# Fitting a minibinder to a fungal protein, side chain by side chain

The surface this binder covers is a stretch of beta strands rich in aromatic and aliphatic side chains, bordered by loops carrying several prolines. It belongs to a molybdenum cofactor biosynthesis protein F N-terminal domain-containing protein from Eurotiomycetes.

The target sequence, possibly a single domain of that protein: MSFNPSLDVPVLDHPPDKVGGPESTGLVGYTFFYTYPTGLSYKISFDEKTAYFTLPPGALAVDGRSFLGVPYRCRELRPDLFLAHWMVPGRQGHVALVFDLANNRVDCAALMPGLFEPFGRTSLSKIWRNGENAIQITEGQK

The starting design, a helical minibinder of 78 residues: MSEEEKKRLKKVVQKRKEKAKKNIEKDPFLTEEDKKFYKKLADNLADKMEYLIENDPEFEITEKEIKLYLQNVKLLFQ

Backbone model:
Amino acid sequence: MSFNPSLDVPVLDHPPDKVGGPESTGLVGYTFFYTYPTGLSYKISFDEKTAYFTLPPGALAVDGRSFLGVPYRCRELRPDLFLAHWMVPGRQGHVALVFDLANNRVDCAALMPGLFEPFGRTSLSKIWRNGENAIQITEGQK
Amino acid sequence: MSEEEKKRLKKVVQKRKEKAKKNIEKDPFLTEEDKKFYKKLADNLADKMEYLIENDPEFEITEKEIKLYLQNVKLLFQ
Repeated sequence: MSFNPSLDVPVLDHPPDKVGGPESTGLVGYTFFYTYPTGLSYKISFDEKTAYFTLPPGALAVDGRSFLGVPYRCRELRPDLFLAHWMVPGRQGHVALVFDLANNRVDCAALMPGLFEPFGRTSLSKIWRNGENAIQITEGQK
Repeated sequence: MSEEEKKRLKKVVQKRKEKAKKNIEKDPFLTEEDKKFYKKLADNLADKMEYLIENDPEFEITEKEIKLYLQNVKLLFQ
């Protein structure tokens, strides 16, 4: 039995061309692994329109199934530094993540359902590019 | 994983799912629509865990991880 709900999440009130700056496709093809201090581990993948969460993120490469897809928006703040954001299903939350690929880091500012407000930083423990077998890349690694 | 261990972990999944749904129902900060959605999400996550436990020989999950993910369904999109 397999589950992959896709949710229609409202587009923001201000289209990107009215609130400044071009959007980016720079995260397309990446999959990131990260664990917050809560102990929850995440595997997130991006295509052109959708962020996909695969949970639990264990050895699911063979299965390949995402748990949930949500529409996202993204901006390149500078090379290898991306802001991605989406609404959390249920309309009581918003997540903004900053992916800093040069430092293997992700920062989170979010409002989650139940008025939980994460504001934290953690490491990207693995980065896959264009599918599987990408290795975590750190500054200075060739 | 032995069939005995699979059965044990599936019981843990069901126990934690039901506890999560009770906690969602009692949450004073969720709307009724959100409660319905997150209870359904707990059911679906539990189904996925049971599917992987039964059918993916490389899937490993501990009791602690089962508890963690099911008790925190509201945080799954972070």

Every structure and outcome here is computed, so the verdicts reflect predicted interface quality and not measured affinity. Each variant is built on the best design so far, the working design, and compared with it. Substitutions always refer to the binder.

## 1. What does Leu30Tyr/Asp47Val/Met49Tyr do?

Leu30, in a binder loop, rests on target Pro113, while Asp47 and Met49 in helix 2 have no consistent target partner. The variant ranks worse and cannot be placed reliably on the target. Tyrosine may be too bulky beside Pro113, but any of the three substitutions could be responsible.

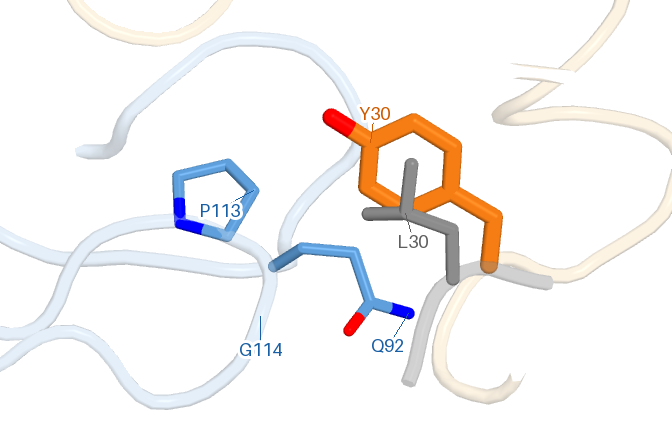
Leu30Tyr near target Gln92, Pro113 and Gly114, with the old side chain gray, the new one orange and target residues blue. These views use one predicted model apiece and draw its polar contacts as dashes; some don't hold up in repeat predictions, and the text doesn't count them.

## 2. How does Asn72Leu/Phe77His fare?

Asn72 in helix 3 meets target Leu40. In the binder's tail, Phe77 lies against target Leu68, Val70 and Pro89, and its backbone hydrogen-bonds to Trp86. Predicted affinity falls. No dependable complex emerges, though the more polar histidine plausibly suits this greasy site poorly.

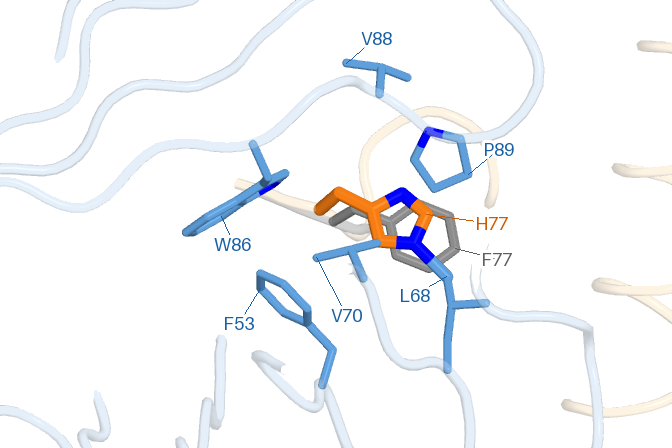
Phe77His among target Leu68, Val70, Trp86 and Pro89.

## 3. What follows from Tyr38Glu/Tyr69Leu?

Tyr38 in helix 2 covers target Pro113; Tyr69 in helix 3 touches target Leu40 and Leu55 and hydrogen-bonds to the Ser41 backbone. By the model, this variant is less likely to bind. Its placement is uncertain, but leucine cannot supply that side-chain hydrogen bond, and glutamate may sit poorly against proline.

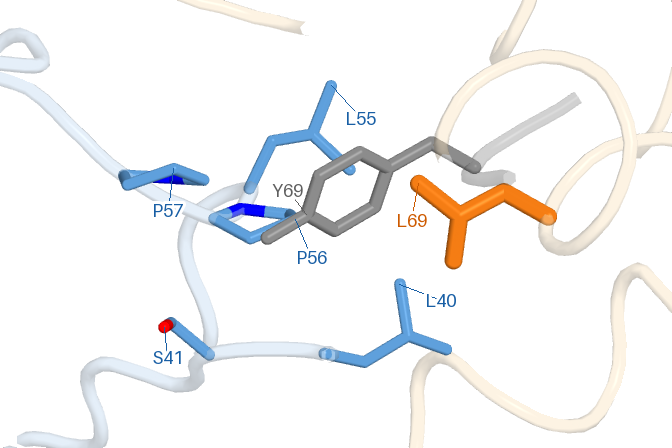
Tyr69Leu beside target Leu40, Ser41 and Leu55.

## 4. And Tyr38Ile/Tyr69Arg?

The same tyrosines change, one on target Pro113 and the other on target Leu40, Ser41 and Leu55. The ranking is about level, so the starting design stays.

Ile38 still meets Pro113, and Arg69 keeps the bond to Ser41 while leaning on target Pro56. Elsewhere, binder Leu45 and Leu76 leave target Phe67, and the tail picks up other contacts. Retaining a nonpolar residue at 38 and a donor at 69 may explain the difference from the previous pair.

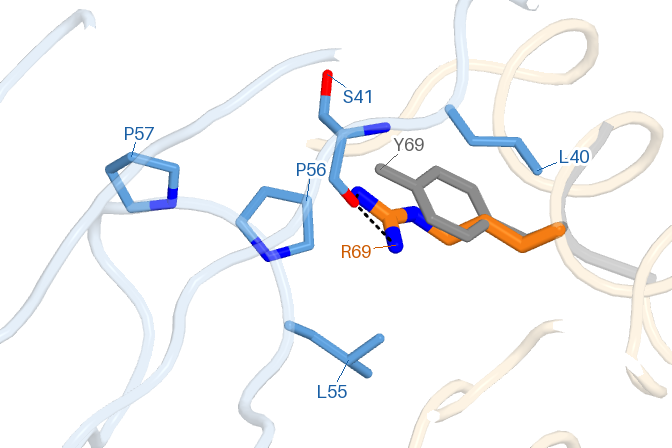
Tyr69Arg with target Leu40, Ser41, Leu55 and Pro56.

## 5. Where does Leu41Ile/Tyr51Met/Phe77Arg land?

In helix 2, Leu41 contacts target Phe3 and Phe67, and Tyr51 lies along target Arg65. Phe77 occupies the patch around target Val70. The predicted effect is strongly negative, and no trustworthy structure results. Burying arginine's charge among hydrophobic residues is a likely cost, although it is not tested alone.

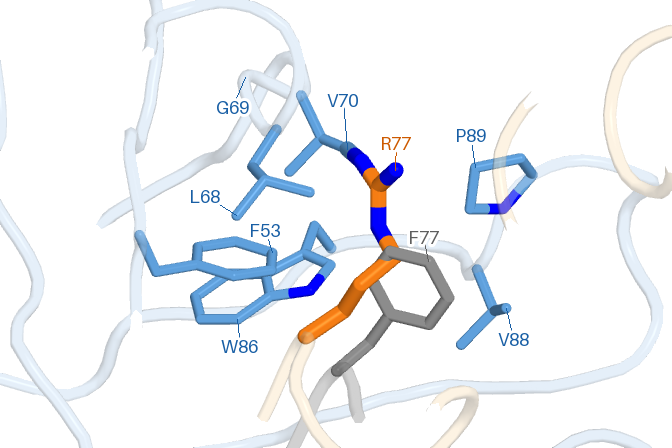
Phe77Arg among target Phe53, Leu68, Val70 and Trp86.

## 6. What comes of Asn44Lys/Lys48Tyr/Leu68Ile?

Asn44 and Lys48 in helix 2 only graze the region around target Phe67, while binder Leu68 in helix 3 touches target Gly39 and Leu40. Predicted affinity is essentially unchanged, and the variant is set aside.

Lys44 and Tyr48 both settle on Phe67, with the tyrosine also reaching target Phe3 and hydrogen-bonding to the Arg65 backbone. Ile68 retains Leu40. The contacts do not explain why these additions bring no gain.

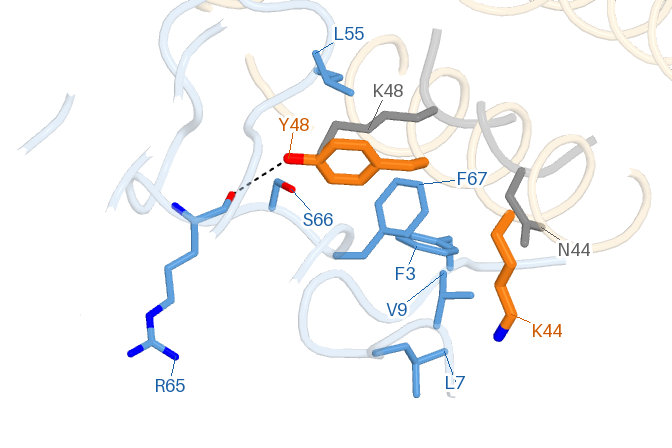
Lys48Tyr and Asn44Lys near target Phe3, Arg65 and Phe67.

## 7. How does Phe29Tyr/Asn44Ser/Leu75Glu compare?

Loop residue Phe29 lies on target Gly114, and Asn44 brushes target Phe3 and Phe67. Leu75 in helix 3 contacts target Leu40 and Phe116, with a backbone hydrogen bond to Tyr42. The variant ranks about the same and is not kept.

Glu75 preserves leucine's contacts, perhaps through the nonpolar stem of its side chain. Tyr29 and Ser44 make only glancing contact, while binder Glu33 gains a hydrogen bond to target Gln92 and binder Phe37 reaches target Val88 and Pro113. Small gains and losses may cancel.

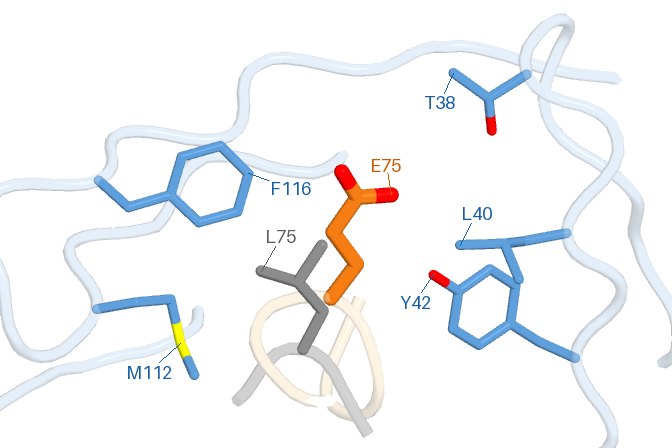
Leu75Glu beside target Leu40, Tyr42 and Phe116.

## 8. What happens with Phe29Leu/Asp56Pro?

Both positions sit in binder loops, Phe29 against target Gly114 and Asp56 just within reach of target Ala59 and Leu60. The variant is far inferior by the score and has no well-defined binding mode. Proline may distort its loop, or leucine may cover the glycine less well than a flat ring does.

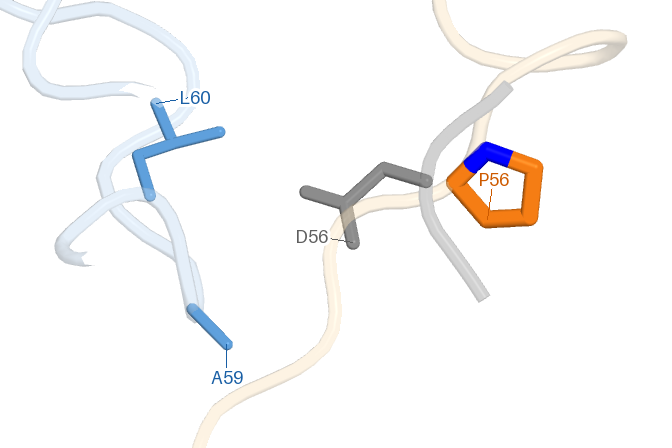
Asp56Pro, overlaid on the working design's pose, near target Ala59 and Leu60.

## 9. What is the effect of Phe37Trp/Lys48His?

Along helix 2, Phe37 touches target Pro89, and Lys48 skims target residues including Leu55, Arg65 and Phe67. Predicted affinity rises, and this becomes the working design.

Trp37 spreads over target Pro10, Leu12, Leu68 and Pro89, while His48 nestles against target Leu55, Arg65, Ser66 and Phe67. Binder Tyr38 and Leu41 gain contacts too. A broader ring at 37 and a less flexible side chain at 48 probably seat the helix better, though their contributions cannot be separated.

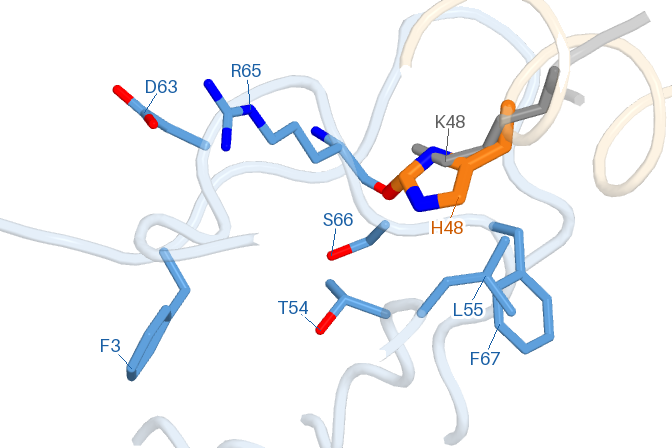
Lys48His with target Leu55, Arg65, Ser66 and Phe67.

## 10. How does Lys22Glu/Tyr69His/Phe77Pro turn out?

Lys22 in helix 1 makes no lasting target contact. Tyr69 sits at target Leu40, Ser41 and Leu55, and Phe77 at target Leu68, Val70, Trp86 and Pro89. This variant ranks better, so all three substitutions carry forward.

His69 hydrogen-bonds to target Tyr42 in place of Ser41. Pro77 fits against target Phe53, Val70, Trp86 and Val88, keeping the backbone bond to Trp86. Binder Leu75 shifts from target Leu40 to Tyr36 and Thr38, and Glu22 remains unengaged. Proline may hold the tail in a suitable shape, and the new hydrogen bond may also help.

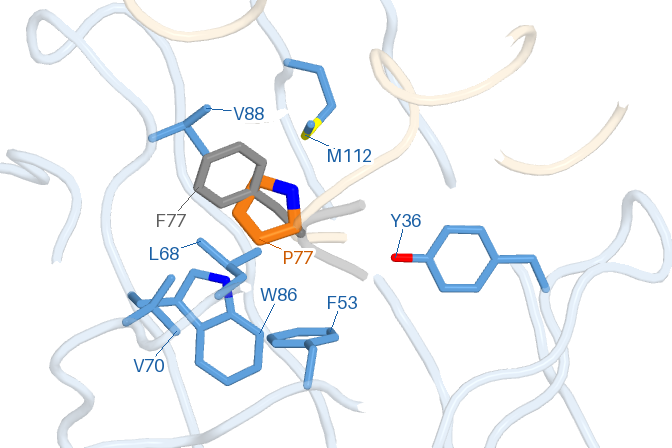
Phe77Pro among target Phe53, Val70, Trp86 and Val88.

## 11. What about Asp34Gln/Asp56Trp/Leu75Val?

Asp34 in helix 2 now meets target Pro113, Asp56 grazes target Gly58 and Ala59, and Leu75 contacts target Tyr36, Thr38 and Phe116. Predicted affinity falls sharply. With no reliable complex, the cause is open: valine is shorter and less comfortable in a helix, and tryptophan may crowd the loop.

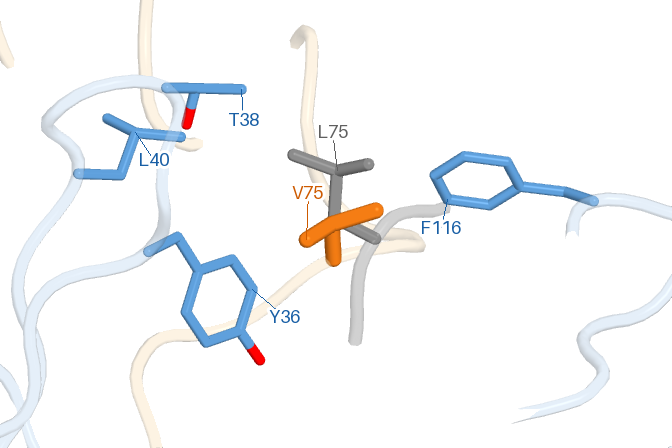
Leu75Val, superimposed on the working design's pose, beside target Tyr36, Thr38 and Phe116.

## 12. How does Trp37His/Met49Tyr rank?

In the current working design, Trp37 touches target Leu7, Leu68 and Pro89 and hydrogen-bonds to the Asp8 backbone. Met49 now reaches target Leu55. The variant ranks far worse, and its position on the target is unresolved. Histidine offers less nonpolar surface than tryptophan, and a rigid tyrosine may not fit where methionine can bend.

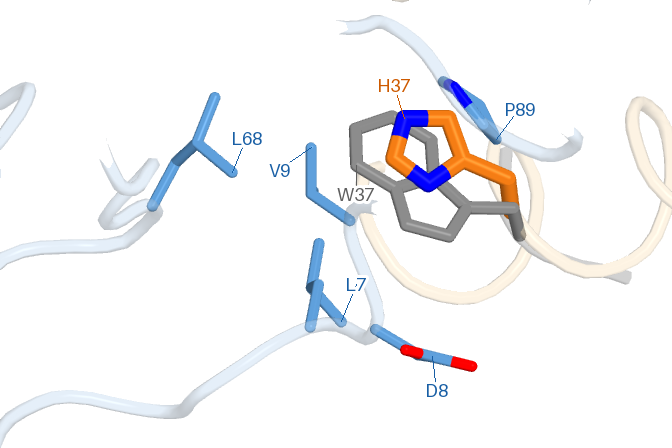
Trp37His, overlaid on the working design's pose, near target Leu7, Asp8, Leu68 and Pro89.

## 13. What does Trp37Phe/Pro77Phe change?

Both positions revert to their starting residues, removing the tryptophan at target Leu7, Asp8, Leu68 and Pro89 and the proline at target Phe53, Val70, Trp86 and Val88. The model finds this variant much less likely to bind.

Phe37 keeps Leu7 and Pro89 but lacks the Leu68 contact and the bond to Asp8. Phe77 touches a broad patch, including target Val95 and Met112, yet loses the backbone bond to Trp86. Binder His69 also parts from target Tyr42. The missing hydrogen bonds may outweigh the added surface.

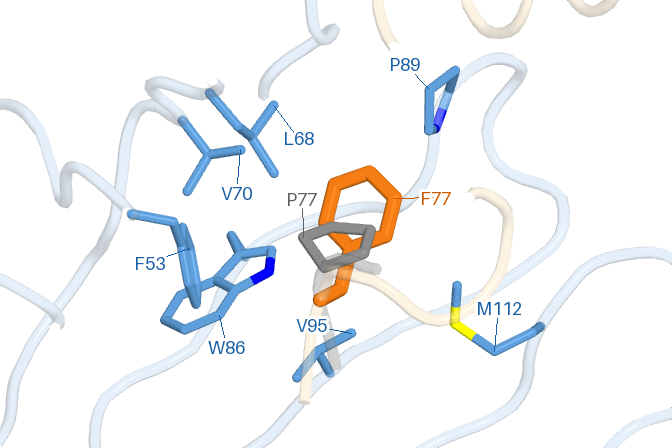
Pro77Phe among target Val70, Trp86, Val95 and Met112.

## 14. Where does Leu41Met/Leu45Phe/Phe59Ile lead?

Leu41 contacts target Leu7, Phe67 and Leu68, and Leu45, a turn further along helix 2, bridges target Leu55 and Phe67. Loop residue Phe59 also rests on Leu55. The predicted effect is large and negative.

Met41 loses Leu7, Phe45 keeps both partners, and Ile59 leaves Leu55 to brush target Pro57. Binder Asp56 gains a hydrogen bond to the target Leu60 backbone, but binder His69 loses its bond to target Tyr42. All three replacements are hydrophobic, which suggests that shape matters here.

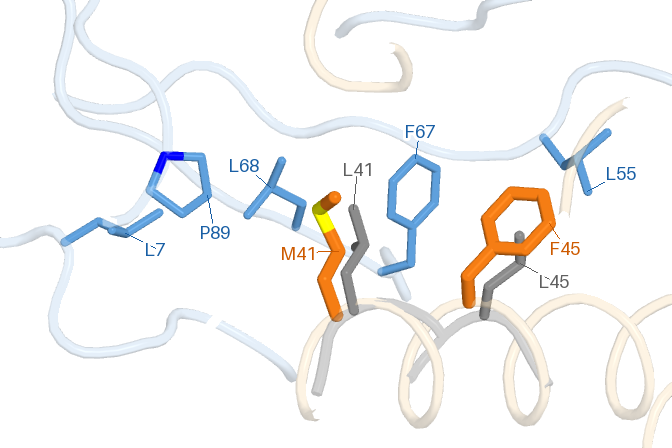
Leu41Met and Leu45Phe with target Leu7, Leu55, Phe67 and Leu68.

## 15. What results from Lys11Glu/Asp34Ser/Gln78Leu?

Lys11 in helix 1 has no regular target partner, and Asp34 touches target Pro113. Terminal Gln78 lies against target Tyr36, Met112 and Pro118, its backbone hydrogen-bonded to Tyr36. By the score, the variant is greatly inferior, with no credible docked arrangement. Branched leucine may fit the terminal site poorly, though the two charge changes could matter as well.

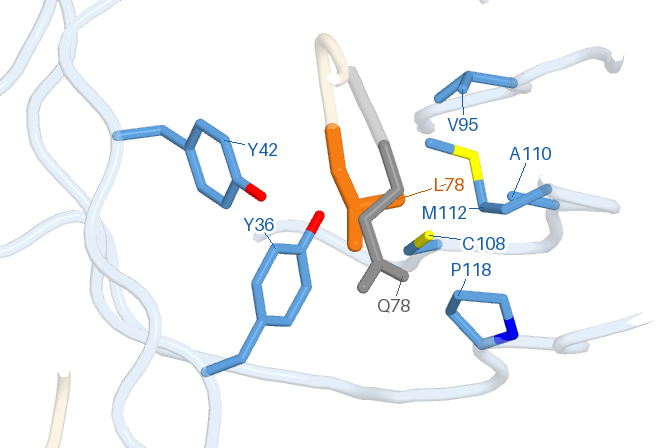
Gln78Leu near target Tyr36, Tyr42, Met112 and Pro118.

## 16. How does Trp37Phe/Asn44Leu/His48Tyr perform?

Trp37 engages target Leu7, Asp8, Leu68 and Pro89; Asn44 now touches target Phe67; and His48 meets target Leu55, Ser66 and Phe67. Predicted affinity falls steeply, leaving no dependable view of the new contacts. Every variant that removes Trp37 fares badly, which points to that residue, although each carries other substitutions.

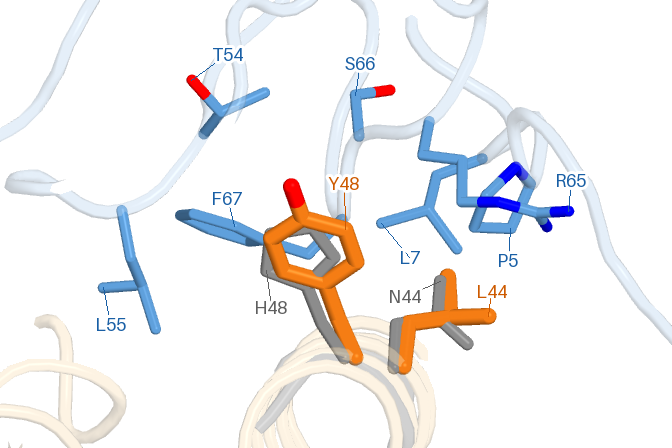
His48Tyr and Asn44Leu, superimposed on the working design's pose, near target Leu55, Ser66 and Phe67.

## The resulting design

The best design is variant 10, which carries Lys22Glu/Phe37Trp/Lys48His/Tyr69His/Phe77Pro. It ranks far better than the start, and its interface is predicted with confidence.

Its sequence: MSEEEKKRLKKVVQKRKEKAKENIEKDPFLTEEDKKWYKKLADNLADHMEYLIENDPEFEITEKEIKLHLQNVKLLPQ

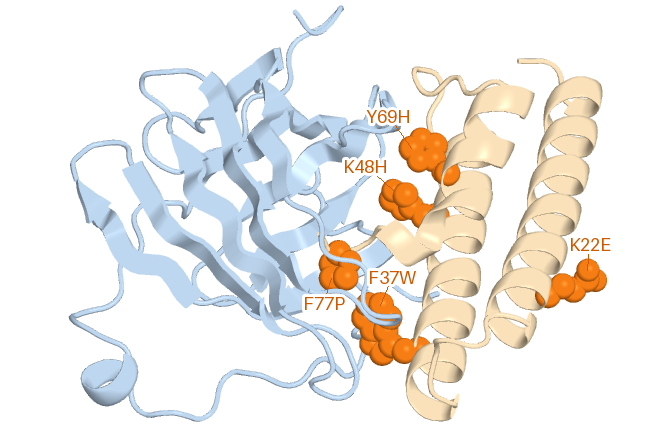
The whole final complex, with the target pale blue, the binder pale orange and side chains that differ from the start as orange spheres.

## What this target wants from a binder

Along helix 2, the predictions favor a large ring with a hydrogen-bond donor at 37, where tryptophan reaches both target Pro89 and the Asp8 backbone. They also favor leucines at 41 and 45 and a compact histidine at 48 around target Phe67, with binder Phe59 helping to cover target Leu55.

Toward the binder's C terminus, the preferred combination is a small polar ring at 69 bonded to target Tyr42, a compact nonpolar proline at 77, and glutamine at 78. The backbones of the last two hydrogen-bond to target Trp86 and Tyr36, respectively.

Because substitutions always come in groups, these preferences are inferences. Within that limit, the predictions argue against polar or charged side chains at 77, a smaller ring at 37, and reshaping the hydrophobic set at 41, 45 and 59. They favor a close fit that preserves the interface's hydrogen bonds over simply adding bulk.